A binder for this bacterial protein, a bacteriocin, faces a surface of mixed chemistry. Across its strands and adjoining loops, aromatic and aliphatic side chains lie among acids and amides. Covering nonpolar groups is generally favorable, but covering polar ones strips away their water, and a binder must manage both at once.

The target sequence is: MTDTFEKTYTDWSIDVGEYKYEGITLNEVEQNLYAIEDQEQDFVVISPSKAISIDNKLYNFVQVCSDQDTDLLHIEISVTNDGEQGAIIYGKNELGPQEVLQIIEDFIAHHKVPTLADWEIVLDLRPKMESYVKDSEND

The starting design, a 78-residue minibinder that meets the target through its second and third helices, is: SLLDLKAELEVTLEEMKVLAKNSGHLSEEEQEDLPAMIEAAEDLIEEVPYAEKDPEFGEQVSRAIGIIFRMHVRLKHQ

In silico complex, binder last:
């Protein structure tokens, strides 16, 4: 924990809207999460310079904002499936700052993501598929 | 409010259209996402009148608008 919190991740950025910078620490991530919880900050976007490949999926960024129904946080993870166009944004509500921090630490330091199967798809940017009756025919 | 978010999304939509015309500095994934974000923003703007009548749907629309806004922030800071 201490080693990962003091390390500067030079290929990662924090963007809070008014400014963006590269070369981040997990201590800075933690500070942003508490600022959002305290309503001193609207959001944070945390991005690698290149999407992280895990199990044939590309993970593009993590975003955090307030959960509108609680004093807790909402986290979003952007995923692009290999060979597909368009990201899928998964979201989860009602997380404390330390729960969100653990997810982000795992992502930045270990290239690990939580199981997203029970997360909500909050935005799906994949191409819409036209409905047609000849679906069984060769194209 | 949803009306305030809609107005902000209309501004963001026009900015995304401008960015799409000059997107060569964006990664391949970002260039592919941008047209889909534009279409999503257009769809969300059309949903606002229905979302105003349904609190659960209103929450979903508000969240999606926020996601588009933050994704646009990321793209314009590339």
């Amino acid at each position: 924990m201490t080693d990962t919190f003091e390390k500067t991740y030079t290929d990662w950025s924090i963007d809070v809207g008014e400014y963006k910078y590269e070369g981040i620490t997990l201590n800075e991530v933690e500070q942003n999460l508490y600022a959002i919880e305290d309503q001193e900050q609207d959001f944070v976007v945390i991005s690698p310079s290149k999407a992280i490949s895990i199990d044939n999926k590309l993970y593009n960024f993590v975003q955090v904002c307030s959960d509108q129904d609680t004093d807790l946080l909402h986290i979003e993870i952007s995923v692009t499936n290999d060979g597909e166009q368009g990201a899928i944004i998964y979201g989860k509500n009602e997380l404390g700052p330390q729960e969100v921090l653990q997810i982000i630490e795992d992502f930045i330091a270990h290239h690990k993501v939580p199981t997203l199967a029970d997360w909500e798809i909050v935005l799906d940017l994949r191409p819409k598929m036209e409905s047609y009756v000849k679906d069984s025919e060769n194209d | 409010s949803l009306l305030d978010l809609k107005a902000e999304l209309e501004v963001t939509l026009e900015e995304m259209k401008v960015l799409a015309k000059n997107s060569g500095h964006l990664s391949e994934e970002e260039q592919e996402d941008l047209p889909a974000m534009i279409e999503a923003a257009e769809d969300l703007i059309e949903e606002v009148p229905y979302a105003e009548k349904d609190p659960e749907f209103g929450e979903q629309v508000s969240r999606a608008i926020g996601i588009i806004f933050r994704m646009h922030v990321r793209l314009k800071h590339q």

All structures and binding effects described here are computed estimates that await experimental confirmation. Each variant makes one substitution in the binder and is compared with the baseline, meaning the best design so far.

## Variant 1: D33N

If the binder takes on D33N, its engagement with the target is predicted to be preserved. Asp33, in helix 2, hydrogen-bonds to the backbone of target Ala87 and rests against target Leu125. Asparagine keeps the bond while losing the leucine contact, which suggests that the negative charge is dispensable. The starting design remains the baseline.

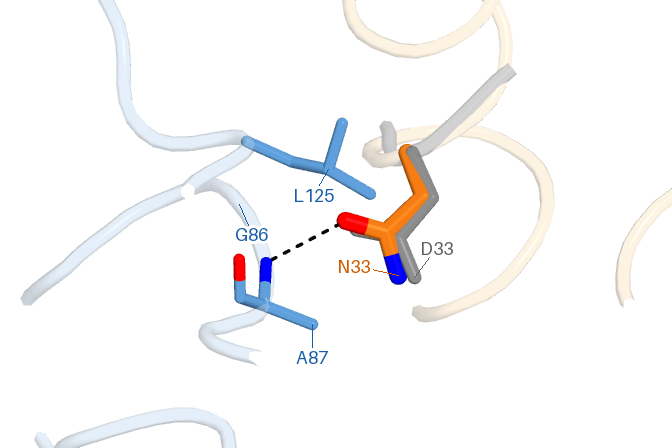
D33N near target Gly86, Ala87 and Leu125, with the old side chain in gray, the new one in orange and target residues in blue. Each close-up shows one of several predicted models, with close polar atoms joined by dashes; the text follows the consensus of the predictions, so the two can differ.

## Variant 2: D33Y

Should D33Y be made, recognition of the target is expected to deteriorate sharply. Tyrosine lies against target Gly86, giving up both the Ala87 hydrogen bond and the Leu125 contact. Its long ring probably cannot place a polar group where aspartate and asparagine do. Asp33 stays.

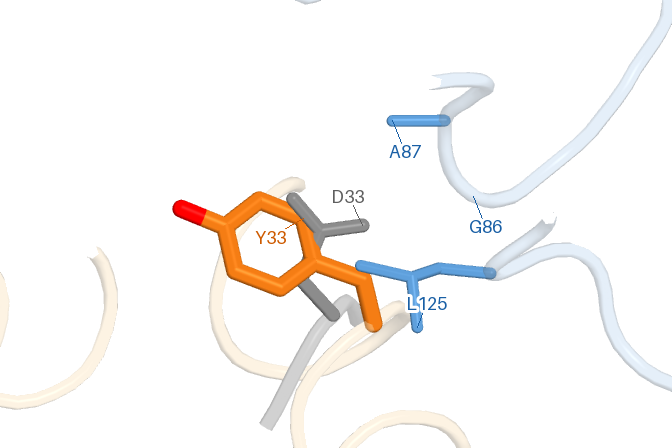
D33Y beside target Gly86, Ala87 and Leu125.

## Variant 3: R74Y

For predicted binding, R74Y is detrimental. Arg74, in helix 3, lies across target Val45 and Phe61 and hydrogen-bonds to target Ser47. Tyrosine touches the same residues without that bond, and binder Ile68 loses contact with target Leu123. Covering this patch is apparently only part of the job, so the baseline keeps arginine.

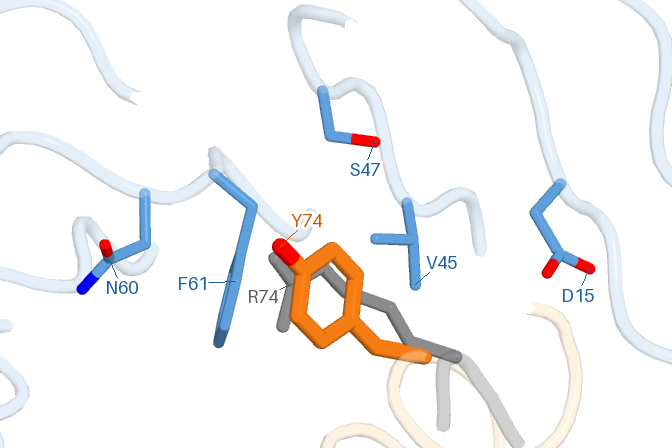
R74Y with target Val45, Ser47 and Phe61.

## Variant 4: R63I

With R63I, modelled engagement is impaired. The binder's Arg63, in helix 3, forms a salt bridge with target Glu120 and leans on target Val122. Isoleucine preserves only the nonpolar contact, making the missing charge pair the likely cost. The substitution is set aside.

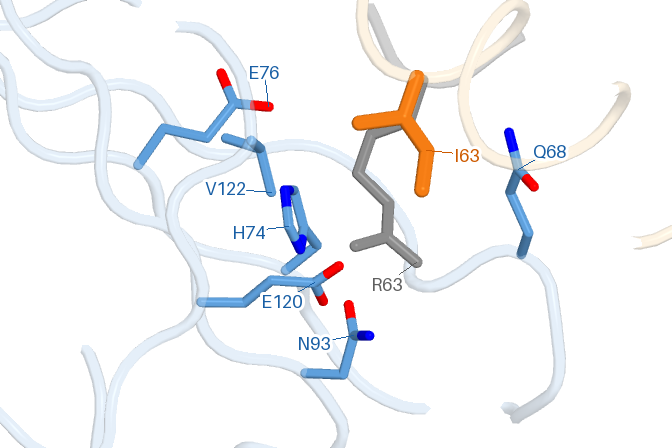
R63I among target residues including Glu120 and Val122.

## Variant 5: H77N

Should H77N be made, computed recognition deteriorates greatly. His77, at the end of helix 3, hydrogen-bonds to target Asp15, touches Asp15 and Gly17, and makes a backbone hydrogen bond with target Lys20. Asparagine retains both bonds and lies against Lys20 in place of Gly17. So modest a shift does not explain so large a drop. The baseline is unchanged.

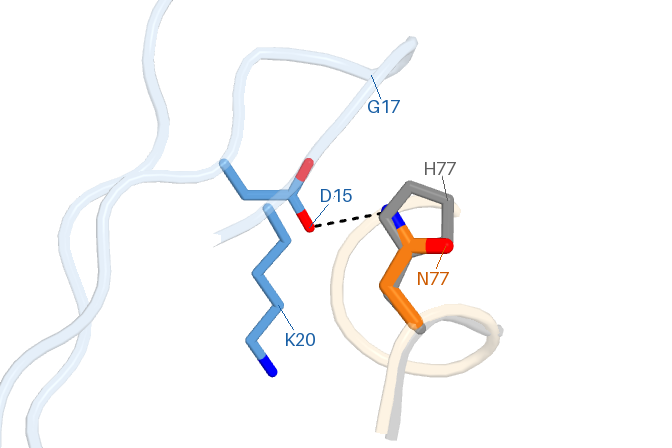
H77N next to target Asp15, Gly17 and Lys20.

## Variant 6: E39Y

E39Y is predicted to be neutral for binding. Neither glutamate nor tyrosine at this helix 2 position holds a steady contact with the target, so the added aromatic surface presumably goes unused. The substitution is not carried forward.

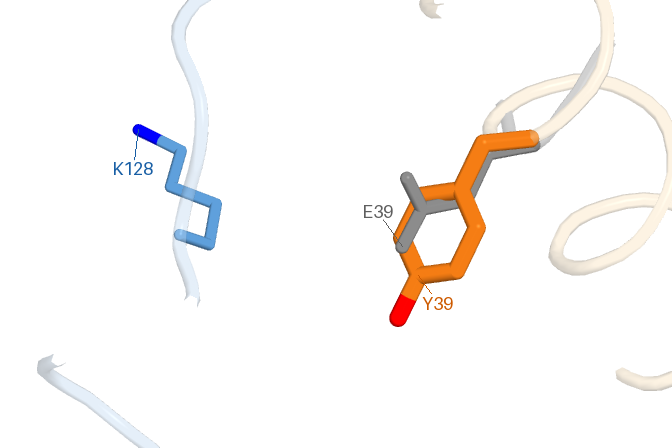
E39Y shown with target Lys128.

## Variant 7: R70Y

If the binder acquires R70Y, its engagement is expected to be severely impaired. Arg70, in helix 3, stretches over target Phe43, Gln63 and Cys65 and pairs with the charge of target Glu76. The variant has no reliably modelled pose, so its contacts cannot be read. A rigid, neutral ring may suit this partly acidic patch poorly. Arg70 is retained.

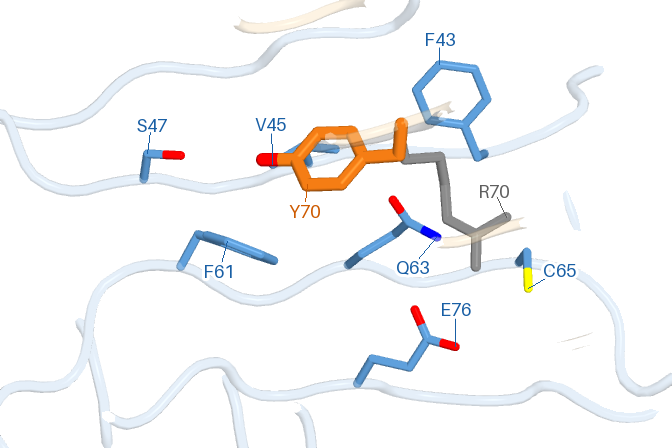
The site of R70Y, with target Phe43, Gln63, Cys65 and Glu76.

## Variant 8: E29D

With E29D, recognition is predicted to deteriorate. Glu29, in helix 2, rests on target Leu58, which aspartate only grazes. Even a charged side chain has a hydrocarbon stem, and shortening it by a methylene plausibly removes useful reach. The baseline keeps Glu29.

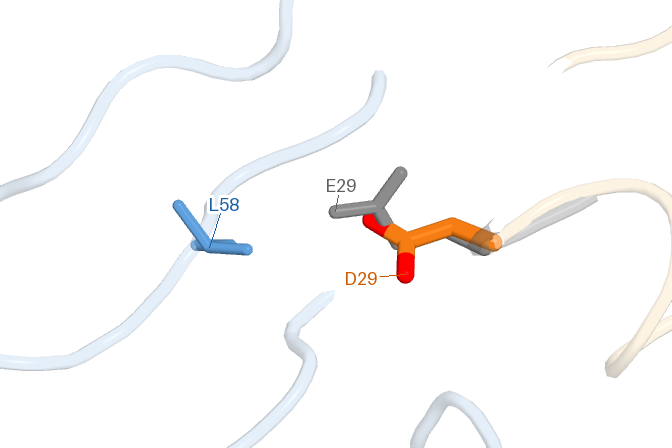
E29D alongside target Leu58.

## Variant 9: D33E

For modelled binding, D33E is detrimental. Glutamate keeps the charge of binder Asp33 but loses its contacts with target Ala87 and Leu125, and merely brushes target Phe61. Packing against target Leu58 and Val45 also lapses, though D33N tolerates those same losses. The likelier cause is that the longer side chain misses the Ala87 backbone. Asp33 stays.

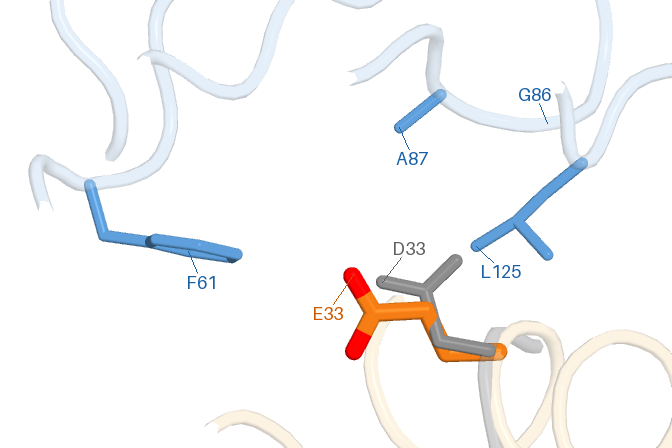
D33E with target Phe61, Gly86, Ala87 and Leu125.

## Variant 10: E59I

If the binder takes on E59I, predicted engagement is greatly impaired. Glu59, in helix 3, sits close to target Asp69, where the like charges should repel. Isoleucine removes that conflict, yet the variant cannot be placed on the target with confidence, leaving no contacts to explain the result. It is dropped.

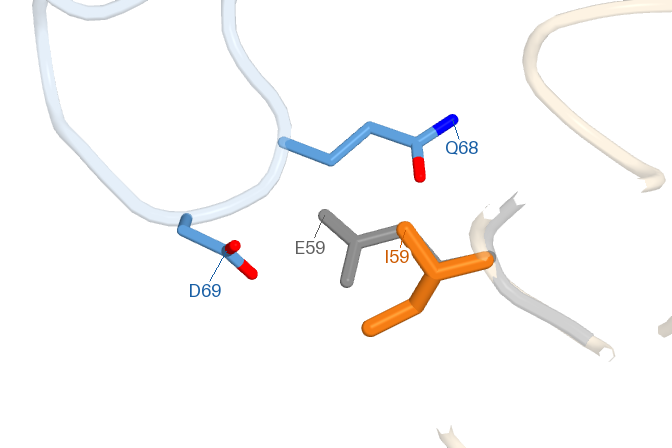
E59I laid onto the earlier design's pose, near target Gln68 and Asp69.

## Variant 11: R63W

Should R63W be made, recognition is expected to fall steeply. Tryptophan abandons the arginine's partners, target Glu120 and Val122, and settles against target Cys65, Gln68 and His74. Binder Arg74 also loses touch with target Val45. As with isoleucine, the salt bridge is gone, and accommodating the bulky ring may add a further cost. Arg63 remains.

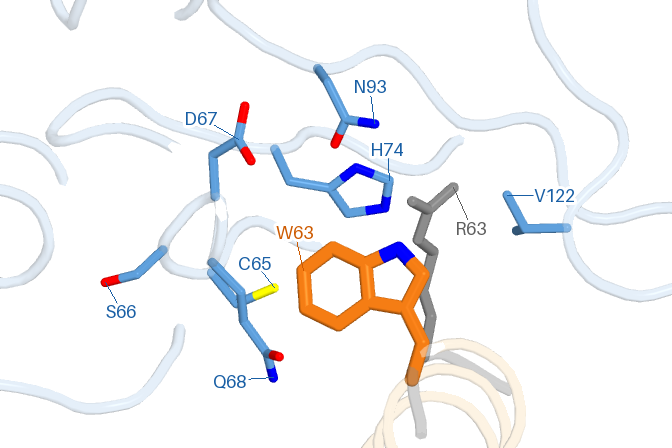
R63W among target Cys65, Gln68, His74 and Val122.

## Variant 12: E59R

For predicted binding, E59R is beneficial. Arginine replaces the negative charge near target Asp69 with a positive one and makes a backbone hydrogen bond with target Gln68. Since isoleucine also removes the acid and fares badly, the gain probably depends on supplying a polar, positive side chain beside this loop. This variant becomes the baseline.

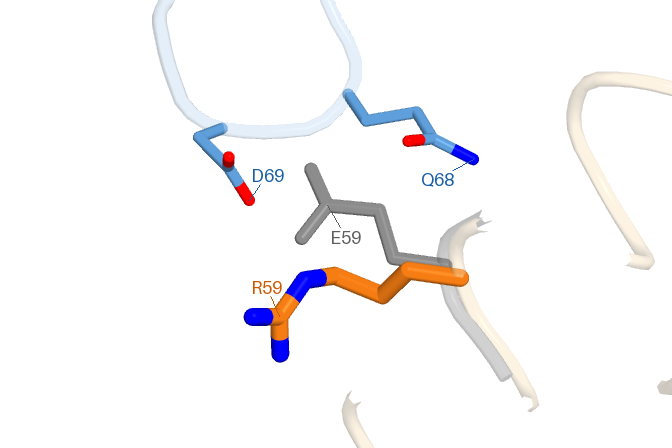
E59R beside target Gln68 and Asp69.

## Variant 13: E32V

If the binder adds E32V, its engagement is predicted to be enhanced. At this helix 2 position, both glutamate and valine lie against target Gln85, so the contacts do not reveal why. A compact, uncharged group may simply be cheaper to withdraw from water. E32V joins E59R in the baseline.

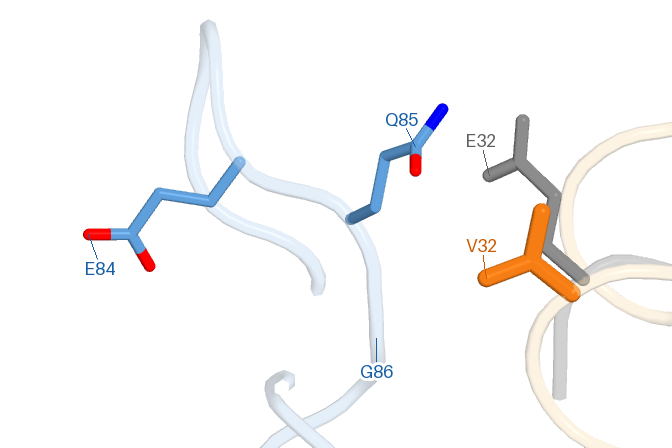
E32V near target Glu84, Gln85 and Gly86.

## Variant 14: E29M

Should E29M be made, modelled recognition continues essentially unaltered. Methionine maintains the glutamate's contact with target Leu58 and also reaches target Thr80. Read alongside E29D, this suggests that length matters more than charge at binder position 29. With no clear gain, Glu29 stays.

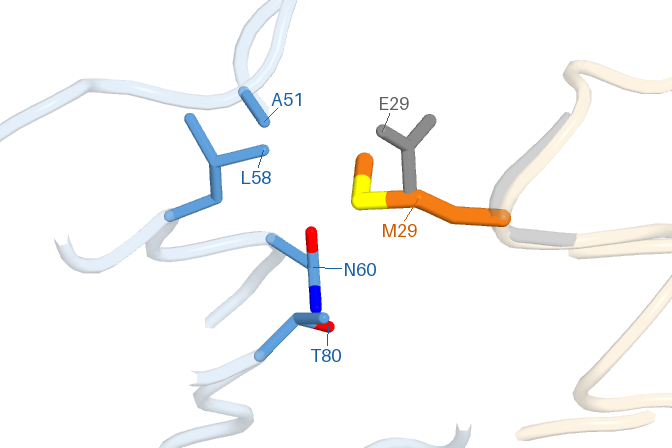
E29M with target Leu58, Asn60 and Thr80.

## Variant 15: I67S

I67S is computed to be beneficial for binding. Ile67, in helix 3, presses against target Glu76, Ile89, Val122 and Leu123. Serine trades that packing for hydrogen bonds to target Gln63 and Glu76, including a backbone bond with Gln63. Elsewhere, binder Arg63 gains a hydrogen bond to target Gln68, and binder Ala64 and Ile68 pick up contact with target Leu123.

Isoleucine probably covers the target's carboxylate without offering it a partner, whereas a small hydroxyl-bearing residue can satisfy it and may let the helix settle. I67S is carried forward.

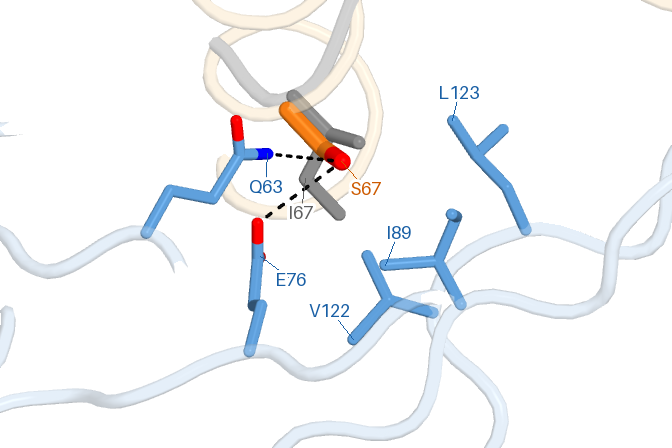
I67S amid target Gln63, Glu76, Ile89, Val122 and Leu123.

## Variant 16: E39V

With E39V, engagement is expected to be preserved. Like glutamate and tyrosine, valine at binder position 39 finds no lasting partner on the target, consistent with a position outside the working interface. The baseline does not change.

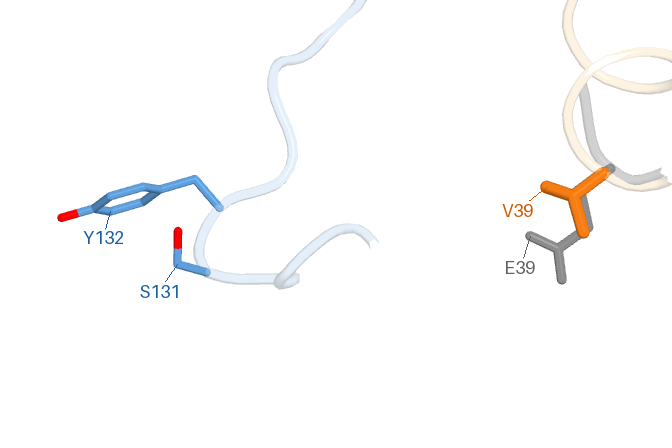
E39V shown with target Ser131 and Tyr132.

## Variant 17: R70K

Should R70K be made, predicted recognition stays about the same. Lysine preserves the salt bridge to target Glu76 and the contacts with target Phe43 and Gln63, though not Cys65. Binder Arg59 also lets go of target Gln68. Set against tyrosine, this suggests that a flexible, positive side chain is the main requirement. The baseline keeps Arg70.

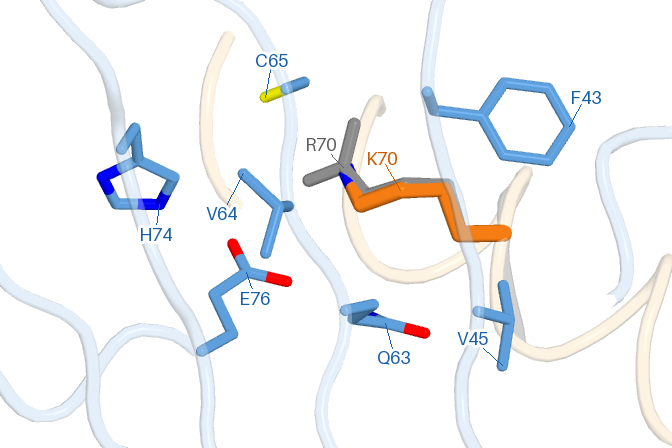
R70K among target Phe43, Gln63, Cys65 and Glu76.

## Variant 18: S62T

For modelled binding, S62T is neutral. Ser62, in helix 3, scarcely reaches target Gln68, while threonine, with its extra methyl group, rests against it. The added contact seems too minor to matter, and the substitution is not kept.

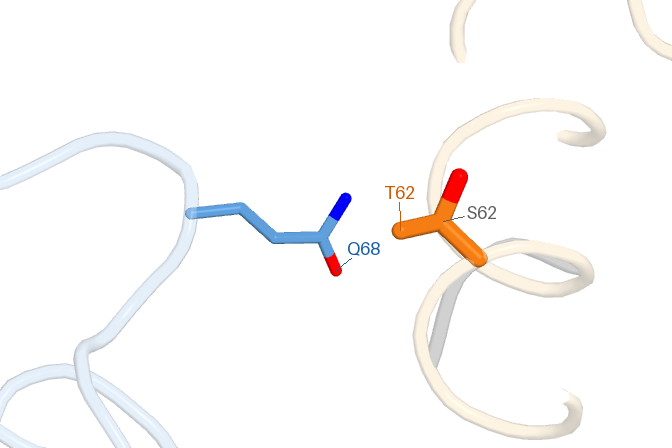
S62T next to target Gln68.

## Variant 19: H77N

If the current baseline takes on H77N, its engagement is predicted to be preserved. Asparagine again keeps the histidine's hydrogen bonds with target Asp15 and Lys20, and this time also bonds to the backbone of target Gly17. That may help explain why the heavy penalty of variant 5 disappears. The two baselines differ by three substitutions, so none alone can be credited with the tolerance. His77 stays.

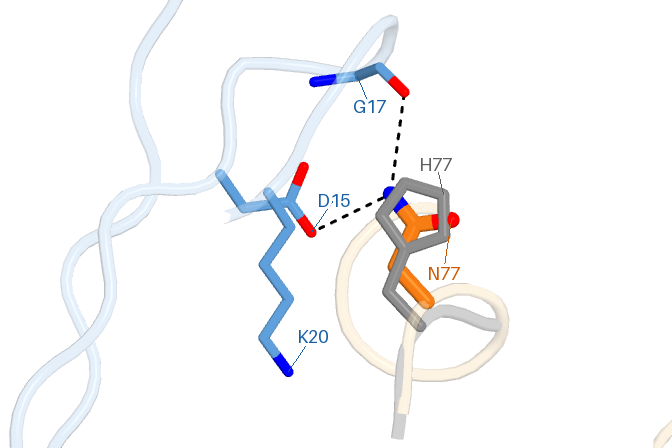
H77N with target Asp15, Gly17 and Lys20.

## What the target asks of a binder

The best design overall is variant 15, which combines E32V, E59R and I67S. Its predicted binding is far better than that of the start, and its interface is modelled with confidence.

Its sequence is: SLLDLKAELEVTLEEMKVLAKNSGHLSEEEQVDLPAMIEAAEDLIEEVPYAEKDPEFGRQVSRAIGSIFRMHVRLKHQ

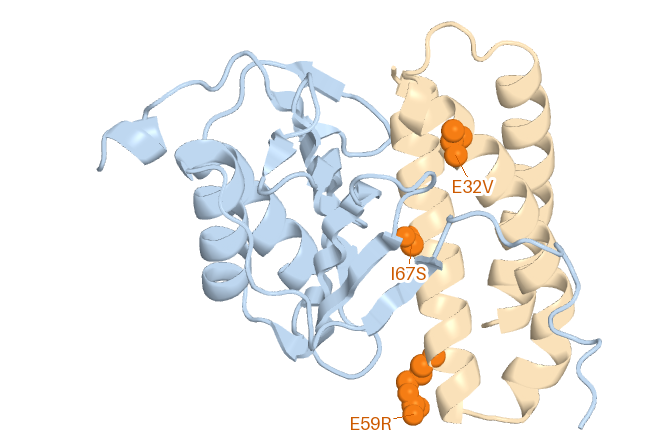
The whole final complex, with the target in pale blue, the binder in pale orange and the side chains that differ from the start as orange spheres.

The predictions favor a helix 3 that answers the target's acids with long, positive side chains. In the final model, binder Arg59, Arg63 and Arg70 form salt bridges with target Asp69, Glu120 and Glu76, respectively, and lysine also serves at position 70. Binder position 67 does better with a small hydrogen-bonding residue than with isoleucine. Binder Arg74 combines packing with a bond to target Ser47, while histidine is the safer choice at binder position 77, where tolerance of asparagine depends on the surrounding sequence.

Nonpolar contacts accompany these polar ones, although no variant tests the following positions directly. Binder Ala64 and Ile68 meet target Leu123, binder Met71 covers target Phe61 and Ile89, binder Val73 touches target Phe43, and binder Ala36 and Met37 lie against target Leu125.

On helix 2, the predictions favor a short polar residue at 33 that can bond to the target's Ala87 backbone, valine over glutamate at 32, and enough length at 29 to reach target Leu58. Binder positions 39 and 62 are indifferent to the substitutions tried. The changes to avoid, by these predictions, are lengthening residue 33, shortening residue 29, placing glutamate or isoleucine at 59, and trading the interface arginines for aromatic or aliphatic groups that cannot reproduce their polar contacts.